Nanobody substitutions at a strand of a DUF4376 domain-containing protein

A phenylalanine on one strand of the target, a DUF4376 domain-containing protein, serves the nanobody in two ways. Its backbone hydrogen-bonds with the CDR3 loop, and nonpolar side chains from the same loop gather around it. CDR1 and CDR2 meet nearby loops and a helix.

Target sequence: MSSVIDICNMAIFRIGNGTRIDDLEENSQPARICKQFYESSRDFVLRADCDWGFATAFAQLAEVADNPNPDFQYAYAVPNDCMRVRRIVNPGWPQGAIPAGYECYMPELPRIPFRVVNGSSQRLISTSVSPATLEYTLKVTSPELFDPIFVSALAWYLAGEIAGPLAKDAGIASACYAQYKATVLEAAATALNEGTTQYQRESTFITGRGA

Starting nanobody: QVQLQESGGGLVAAGGSLRLSCAASGNVSRIRTSGWYRQAPGKERELVASIDALGRTNYADSVKGRFTISRDNAKNTVYLAMASLKPEDTAVYYCAAADGFLTEYVARNPSFWDYWGQGTQVTVSS

That phenylalanine is target F58. Numbering runs sequentially along each chain, without an antibody scheme. Every structure here, and every gain, loss or lack of effect, is a computed estimate rather than a measurement. All substitutions are in the nanobody, and each mutant is built from and compared with the reference, the best design so far, initially the starting nanobody.

Mutant 1. The substitution is F to S at position 101 in CDR3. F101 pairs its backbone with target T56 and F58 and rests against A57, L138 and V140. The mutant is disfavored by the calculation. It has no reliable placement on the target, plausibly because a small polar serine leaves that nonpolar patch uncovered.

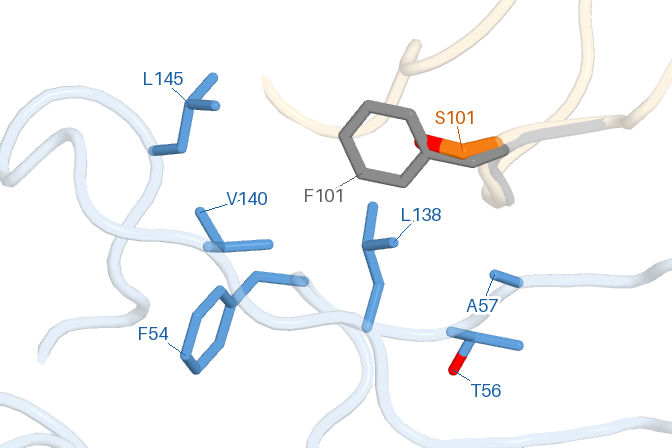
F to S at position 101, overlaid on the reference pose, with the old side chain gray, the new one orange and target residues, including A57, L138 and V140, blue. Here and below, any dashes link polar atoms that lie close in one sampled model; a bond that most other predictions lack is treated as absent in the text.

Mutant 2. F to N at position 101 comes with T to S at position 103. F101 covers target A57, L138 and V140, while T103 hydrogen-bonds to the F58 backbone and touches A59. The calculation disfavors the pair, and the binding mode is uncertain. Both substitutions remove nonpolar surface along the strand, and either could be responsible.

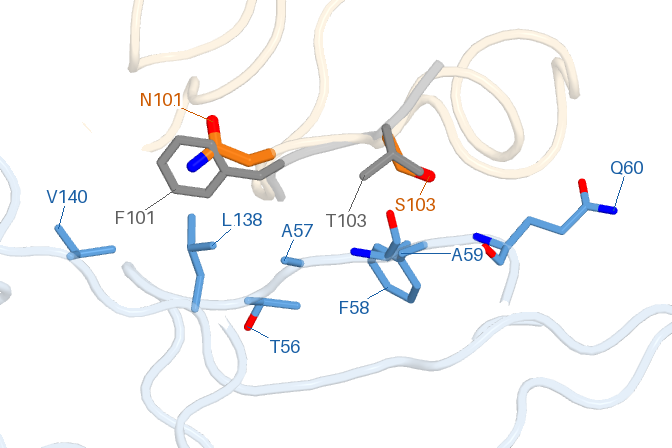
F to N at position 101 and T to S at position 103, overlaid on the reference pose beside target T56 through Q60.

Mutant 3. V to A at position 106 trims a CDR3 side chain that lies against target F58, A59 and Q60. This substitution is disfavored. No dependable pose emerges, but alanine may be too short to fill the space over the strand.

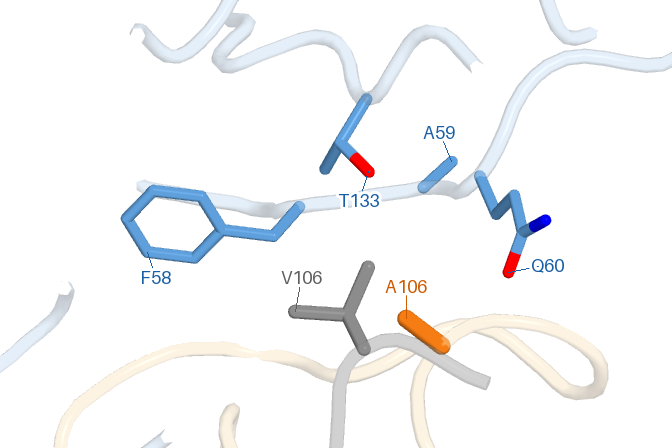
V to A at position 106, with target F58, A59, Q60 and T133.

Mutant 4. V to Y at position 106 puts a large ring where valine meets target F58, A59 and Q60. The calculation disfavors it and cannot place the nanobody with confidence. Taken with the alanine result, this suggests a space suited to something of valine's size.

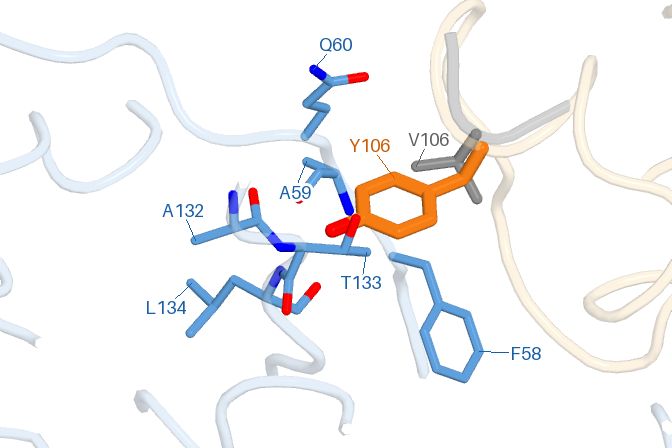
V to Y at position 106, overlaid on the reference pose near target F58, Q60 and T133.

Mutant 5. Y to L at position 105 replaces a CDR3 ring that leans on target Q60. The mutant is strongly favored by the calculation and becomes the reference. L105 touches the same Q60, so the contacts alone do not explain the gain. A smaller aliphatic side chain may simply settle more easily beside the glutamine.

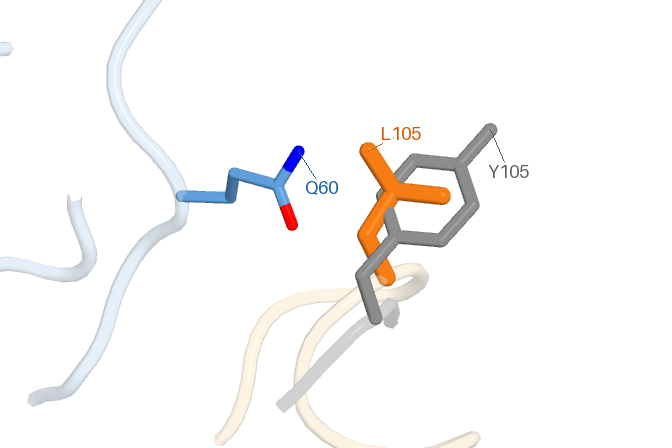
Y to L at position 105, with target Q60.

Mutant 6. R to K at position 56 in CDR2 is combined with F to L at position 101. R56 forms a salt bridge with target D81, and F101 sits on A57, L138 and V140. The combination is strongly disfavored, with no trustworthy pose. Lysine keeps the charge and leucine the nonpolar character, so shape or reach may matter at one or both positions.

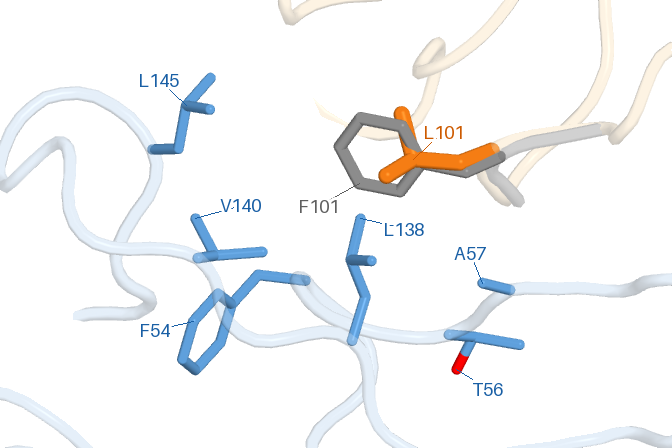
F to L at position 101, overlaid on the reference pose among target A57, L138 and V140.

Mutant 7. The substitution is R to I at position 32 in CDR1. The arginine lies against target F54 and hydrogen-bonds to the backbones of F54 and L145. The calculation disfavors this mutant by a wide margin and leaves its placement unresolved. Isoleucine cannot supply side-chain hydrogen bonds, and its branch close to the backbone may fit too poorly to compensate.

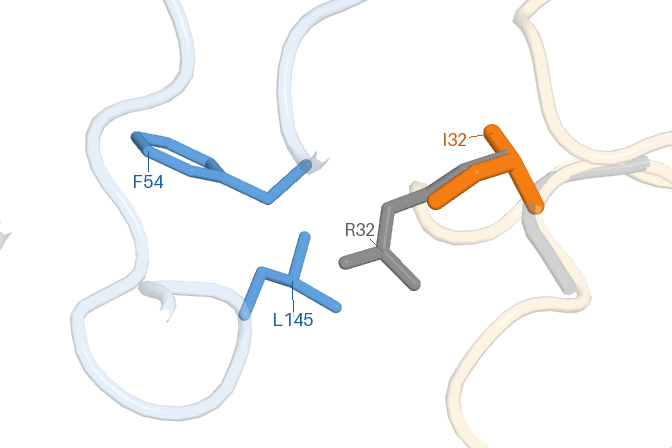
R to I at position 32, overlaid on the reference pose beside target F54 and L145.

Mutant 8. V to Y at position 106 returns, now next to L105, in a reference whose valine touches target F58 and A59. It is strongly disfavored. The model again finds no convincing pose, which suggests that a smaller neighbor at 105 does not make room for the ring.

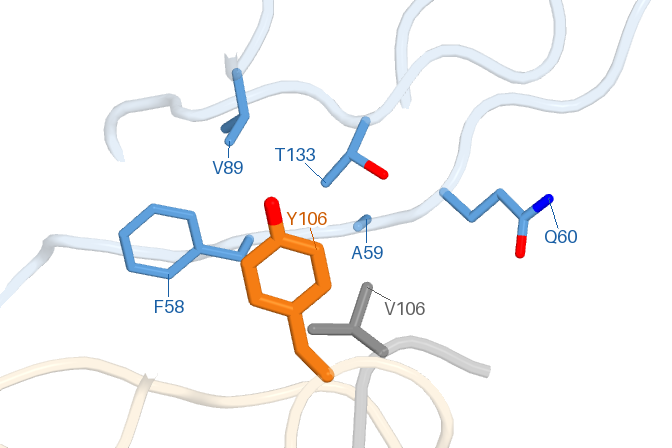
V to Y at position 106, with target F58, A59, Q60, V89 and T133.

Mutant 9. F to L at position 101 is made alone, changing the residue that covers target A57, L138 and V140. The calculation heavily disfavors it, and the pose is uncertain. Leucine probably lacks the breadth of the flat ring. This substitution could account for the result of mutant 6, leaving the effect of K56 unknown.

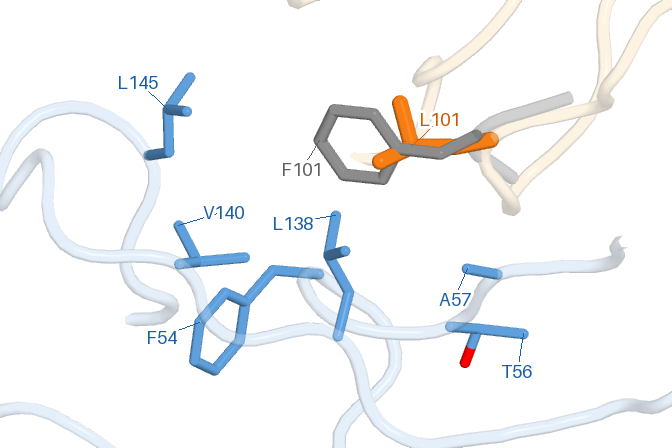
F to L at position 101, with target T56, A57, L138 and V140.

Mutant 10. R to L at position 32 accompanies D to S at position 99 in CDR3. R32 contacts target F54 and bonds to the F54 and L145 backbones, while D99 only grazes G53. The pair is favored by the calculation, and both substitutions join L105 in the reference. L32 keeps the F54 contact without the hydrogen bonds, and S99 brushes G53 and T56. Leucine may suit F54 better than isoleucine does, or removing the aspartate's charge may help, but neither substitution can be credited separately.

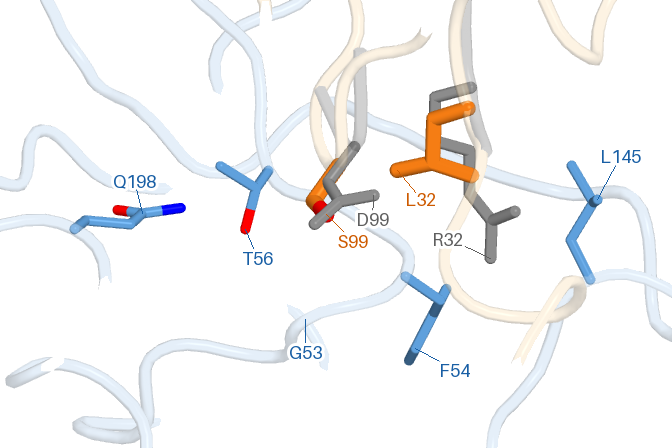
R to L at position 32 and D to S at position 99, with target G53, F54, T56 and L145.

Mutant 11. T to S at position 103 is paired with S to E at position 111, both in CDR3. T103 bonds to the target F58 backbone and touches A59, whereas S111 just reaches R201. The mutant is strongly disfavored. S103 retains the backbone pairing and the A59 contact but loses threonine's additional hydrogen bond to F58. E111 finds no lasting partner, and the reference's salt bridge from nanobody D114 to target R201 disappears. Threonine's methyl may orient its hydroxyl, and the new acid may disturb the bridge, though these effects are not separated.

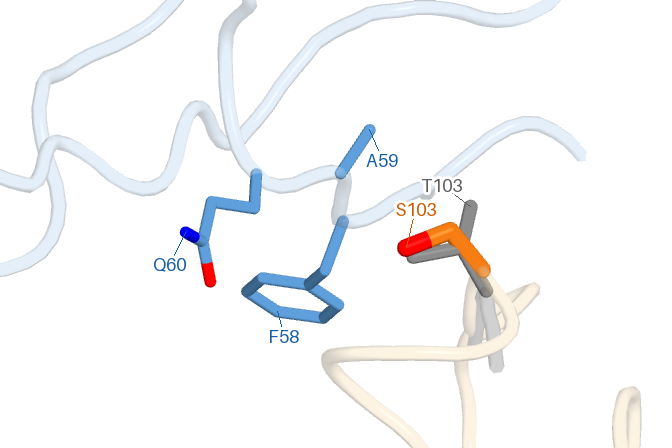
T to S at position 103, with target F58, A59 and Q60.

Mutant 12. V to Y at position 106 comes with S to A at position 111. The valine rests on target F58 and A59, and the serine skims R201. The calculation strongly disfavors the pair and yields no reliable complex. Crowding by tyrosine would fit the earlier results, so little can be concluded about A111.

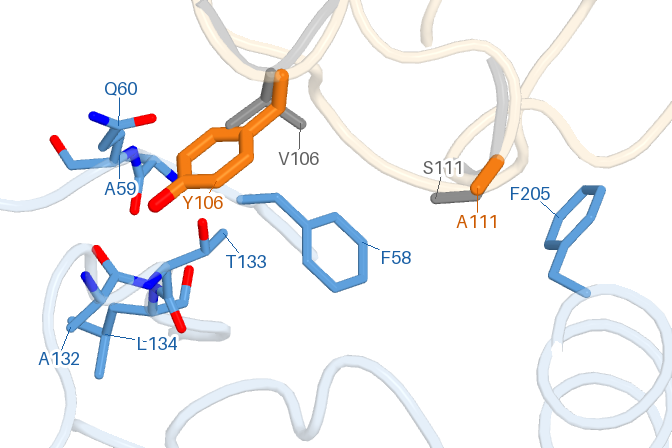
V to Y at position 106 and S to A at position 111, overlaid on the reference pose near target F58, A59, T133 and F205.

Mutant 13. L to F at position 32 and L to F at position 105 replace leucines that touch target F54 and Q60, respectively. Together they are disfavored by a large margin. Each ring keeps its leucine's partner, yet nanobody D114 loses its salt bridge to target R201. The extra bulk may alter how the nanobody sits.

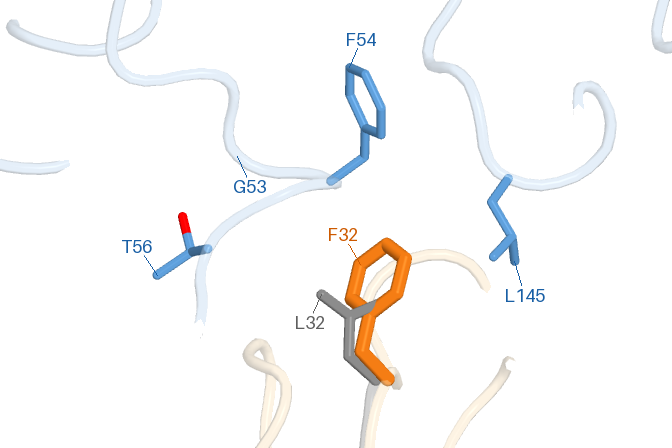
L to F at position 32, with target G53, F54, T56 and L145.

Mutant 14. The substitutions are V to F at position 106, where valine meets target F58 and A59, and S to Y at position 111, where serine lightly touches R201. This mutant is heavily disfavored, and its pose is unresolved. If position 106 is the cause, ring bulk is a likelier obstacle there than tyrosine's hydroxyl, but Y111 may also contribute.

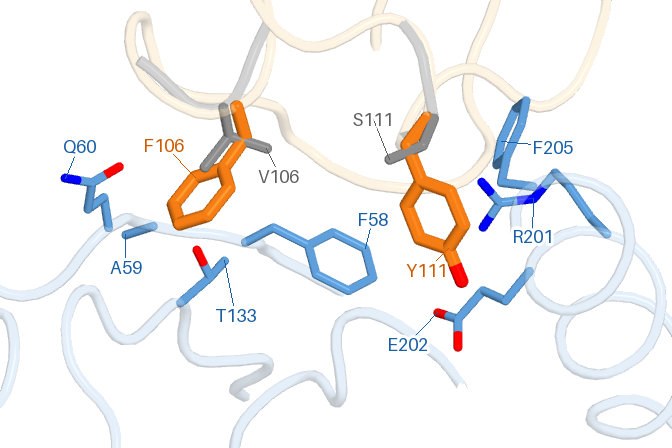
V to F at position 106 and S to Y at position 111, overlaid on the reference pose near target F58, A59, R201 and F205.

Mutant 15. R to Y at position 30 in CDR1 is combined with F to I at position 112 in CDR3. R30 forms a salt bridge with target E194, and F112 nestles against F58, V89 and T133. The calculation strongly disfavors the combination. Y30 trades the bridge for contact with target G53 and F54 and a hydrogen bond to D147, while I112 reaches only F58. Nanobody T103 also loses a hydrogen bond to the F58 backbone, and D114 its bridge to R201. Lost charge pairing and thinner packing are both plausible causes.

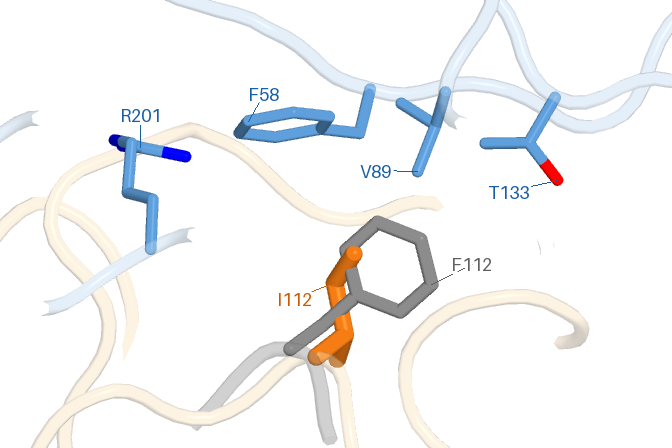
F to I at position 112, with target F58, V89, T133 and R201.

Mutant 16. A to S at position 53 in CDR2 and F to Y at position 101 each add a hydroxyl. A53 lies against target L145, and F101 against A57, L138 and V140. The pair is strongly disfavored by the calculation. S53 scarcely reaches L145, and Y101 keeps the backbone pairing but no longer contacts V140. One or both hydroxyls probably sit poorly against these nonpolar surfaces.

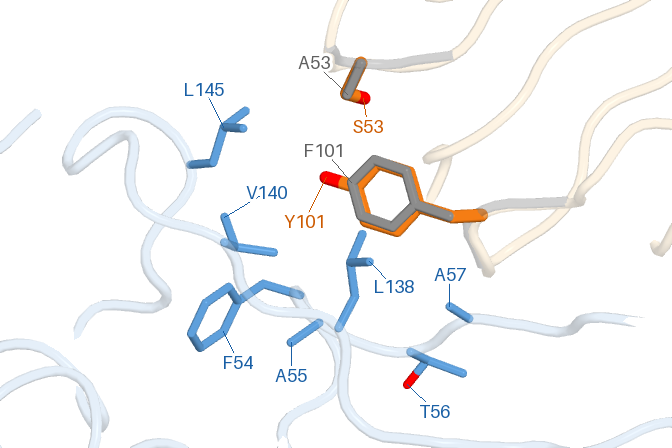
A to S at position 53 and F to Y at position 101, with target A57, L138, V140 and L145.

Mutant 17. L to F at position 32 is made alone, at the leucine touching target F54. The calculation disfavors it. F32 still meets F54, but the nanobody shifts and its D114 salt bridge to target R201 is lost, perhaps to accommodate the ring. The penalty is milder than in mutant 13, suggesting that F105 adds a cost there.

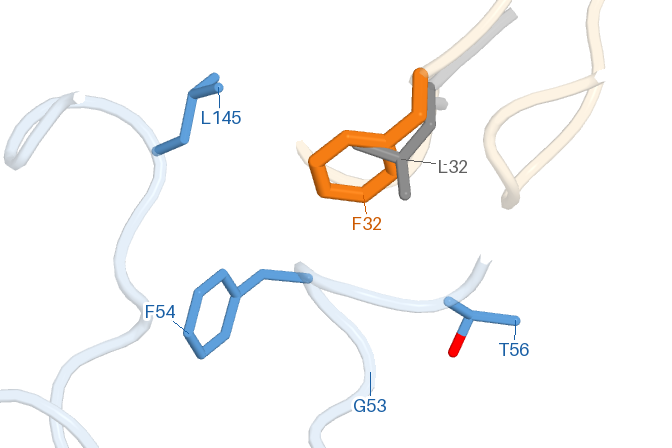
L to F at position 32, beside target G53, F54, T56 and L145.

Mutant 18. F to Q at position 101 and T to Y at position 103 change both residues that pair with the target strand, F101 at T56 and F58 and T103 at F58. The mutant is strongly disfavored and has no dependable pose. Glutamine is probably too polar for the patch around L138, and tyrosine may be too large beside A59.

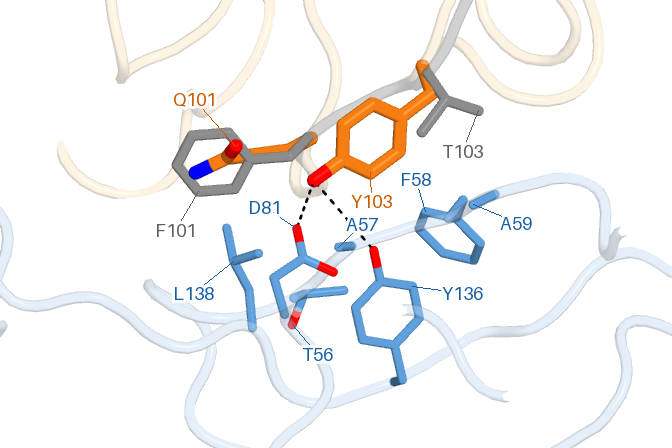
F to Q at position 101 and T to Y at position 103, with target T56, A57, F58, A59 and L138.

The best design overall is mutant 10, which the calculation strongly favors over the start. It carries R to L at position 32, D to S at position 99 and Y to L at position 105, and its interface is predicted with confidence.

Final nanobody: QVQLQESGGGLVAAGGSLRLSCAASGNVSRILTSGWYRQAPGKERELVASIDALGRTNYADSVKGRFTISRDNAKNTVYLAMASLKPEDTAVYYCAAASGFLTELVARNPSFWDYWGQGTQVTVSS

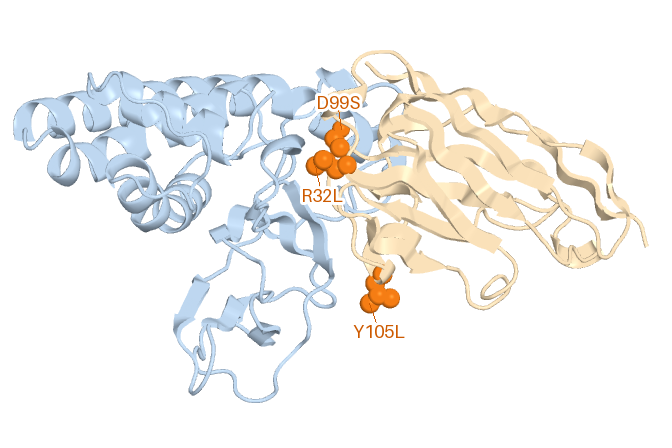
The whole final complex, with the target pale blue, the nanobody pale orange and the side chains that differ from the start as orange spheres.

Against this target, the predictions favor a CDR3 that pairs its backbone with target T56 and F58 and covers the surrounding surface with closely fitted side chains. Nanobody position 101 does best with phenylalanine over target A57, L138 and V140, position 106 with a compact valine, and position 105 with leucine beside Q60. T103, with its extra hydrogen bond, and F112, spanning target F58, V89 and T133, also appear worth keeping, although both are changed only in combinations. L102 adds to the cover on F58 but is untested.

Around that core, the favored model has nanobody L32 against target F54, together with a small, neutral S99, and nanobody A53 and L54 against target L145. Salt bridges join nanobody R30 to target E194 and nanobody D114 to target R201. The predictions argue against smaller or more polar residues at 101, alanine or rings at 106, rings at 105, and isoleucine or phenylalanine at 32. They also favor keeping the D114 bridge, which several disfavored mutants lose without any substitution at that position.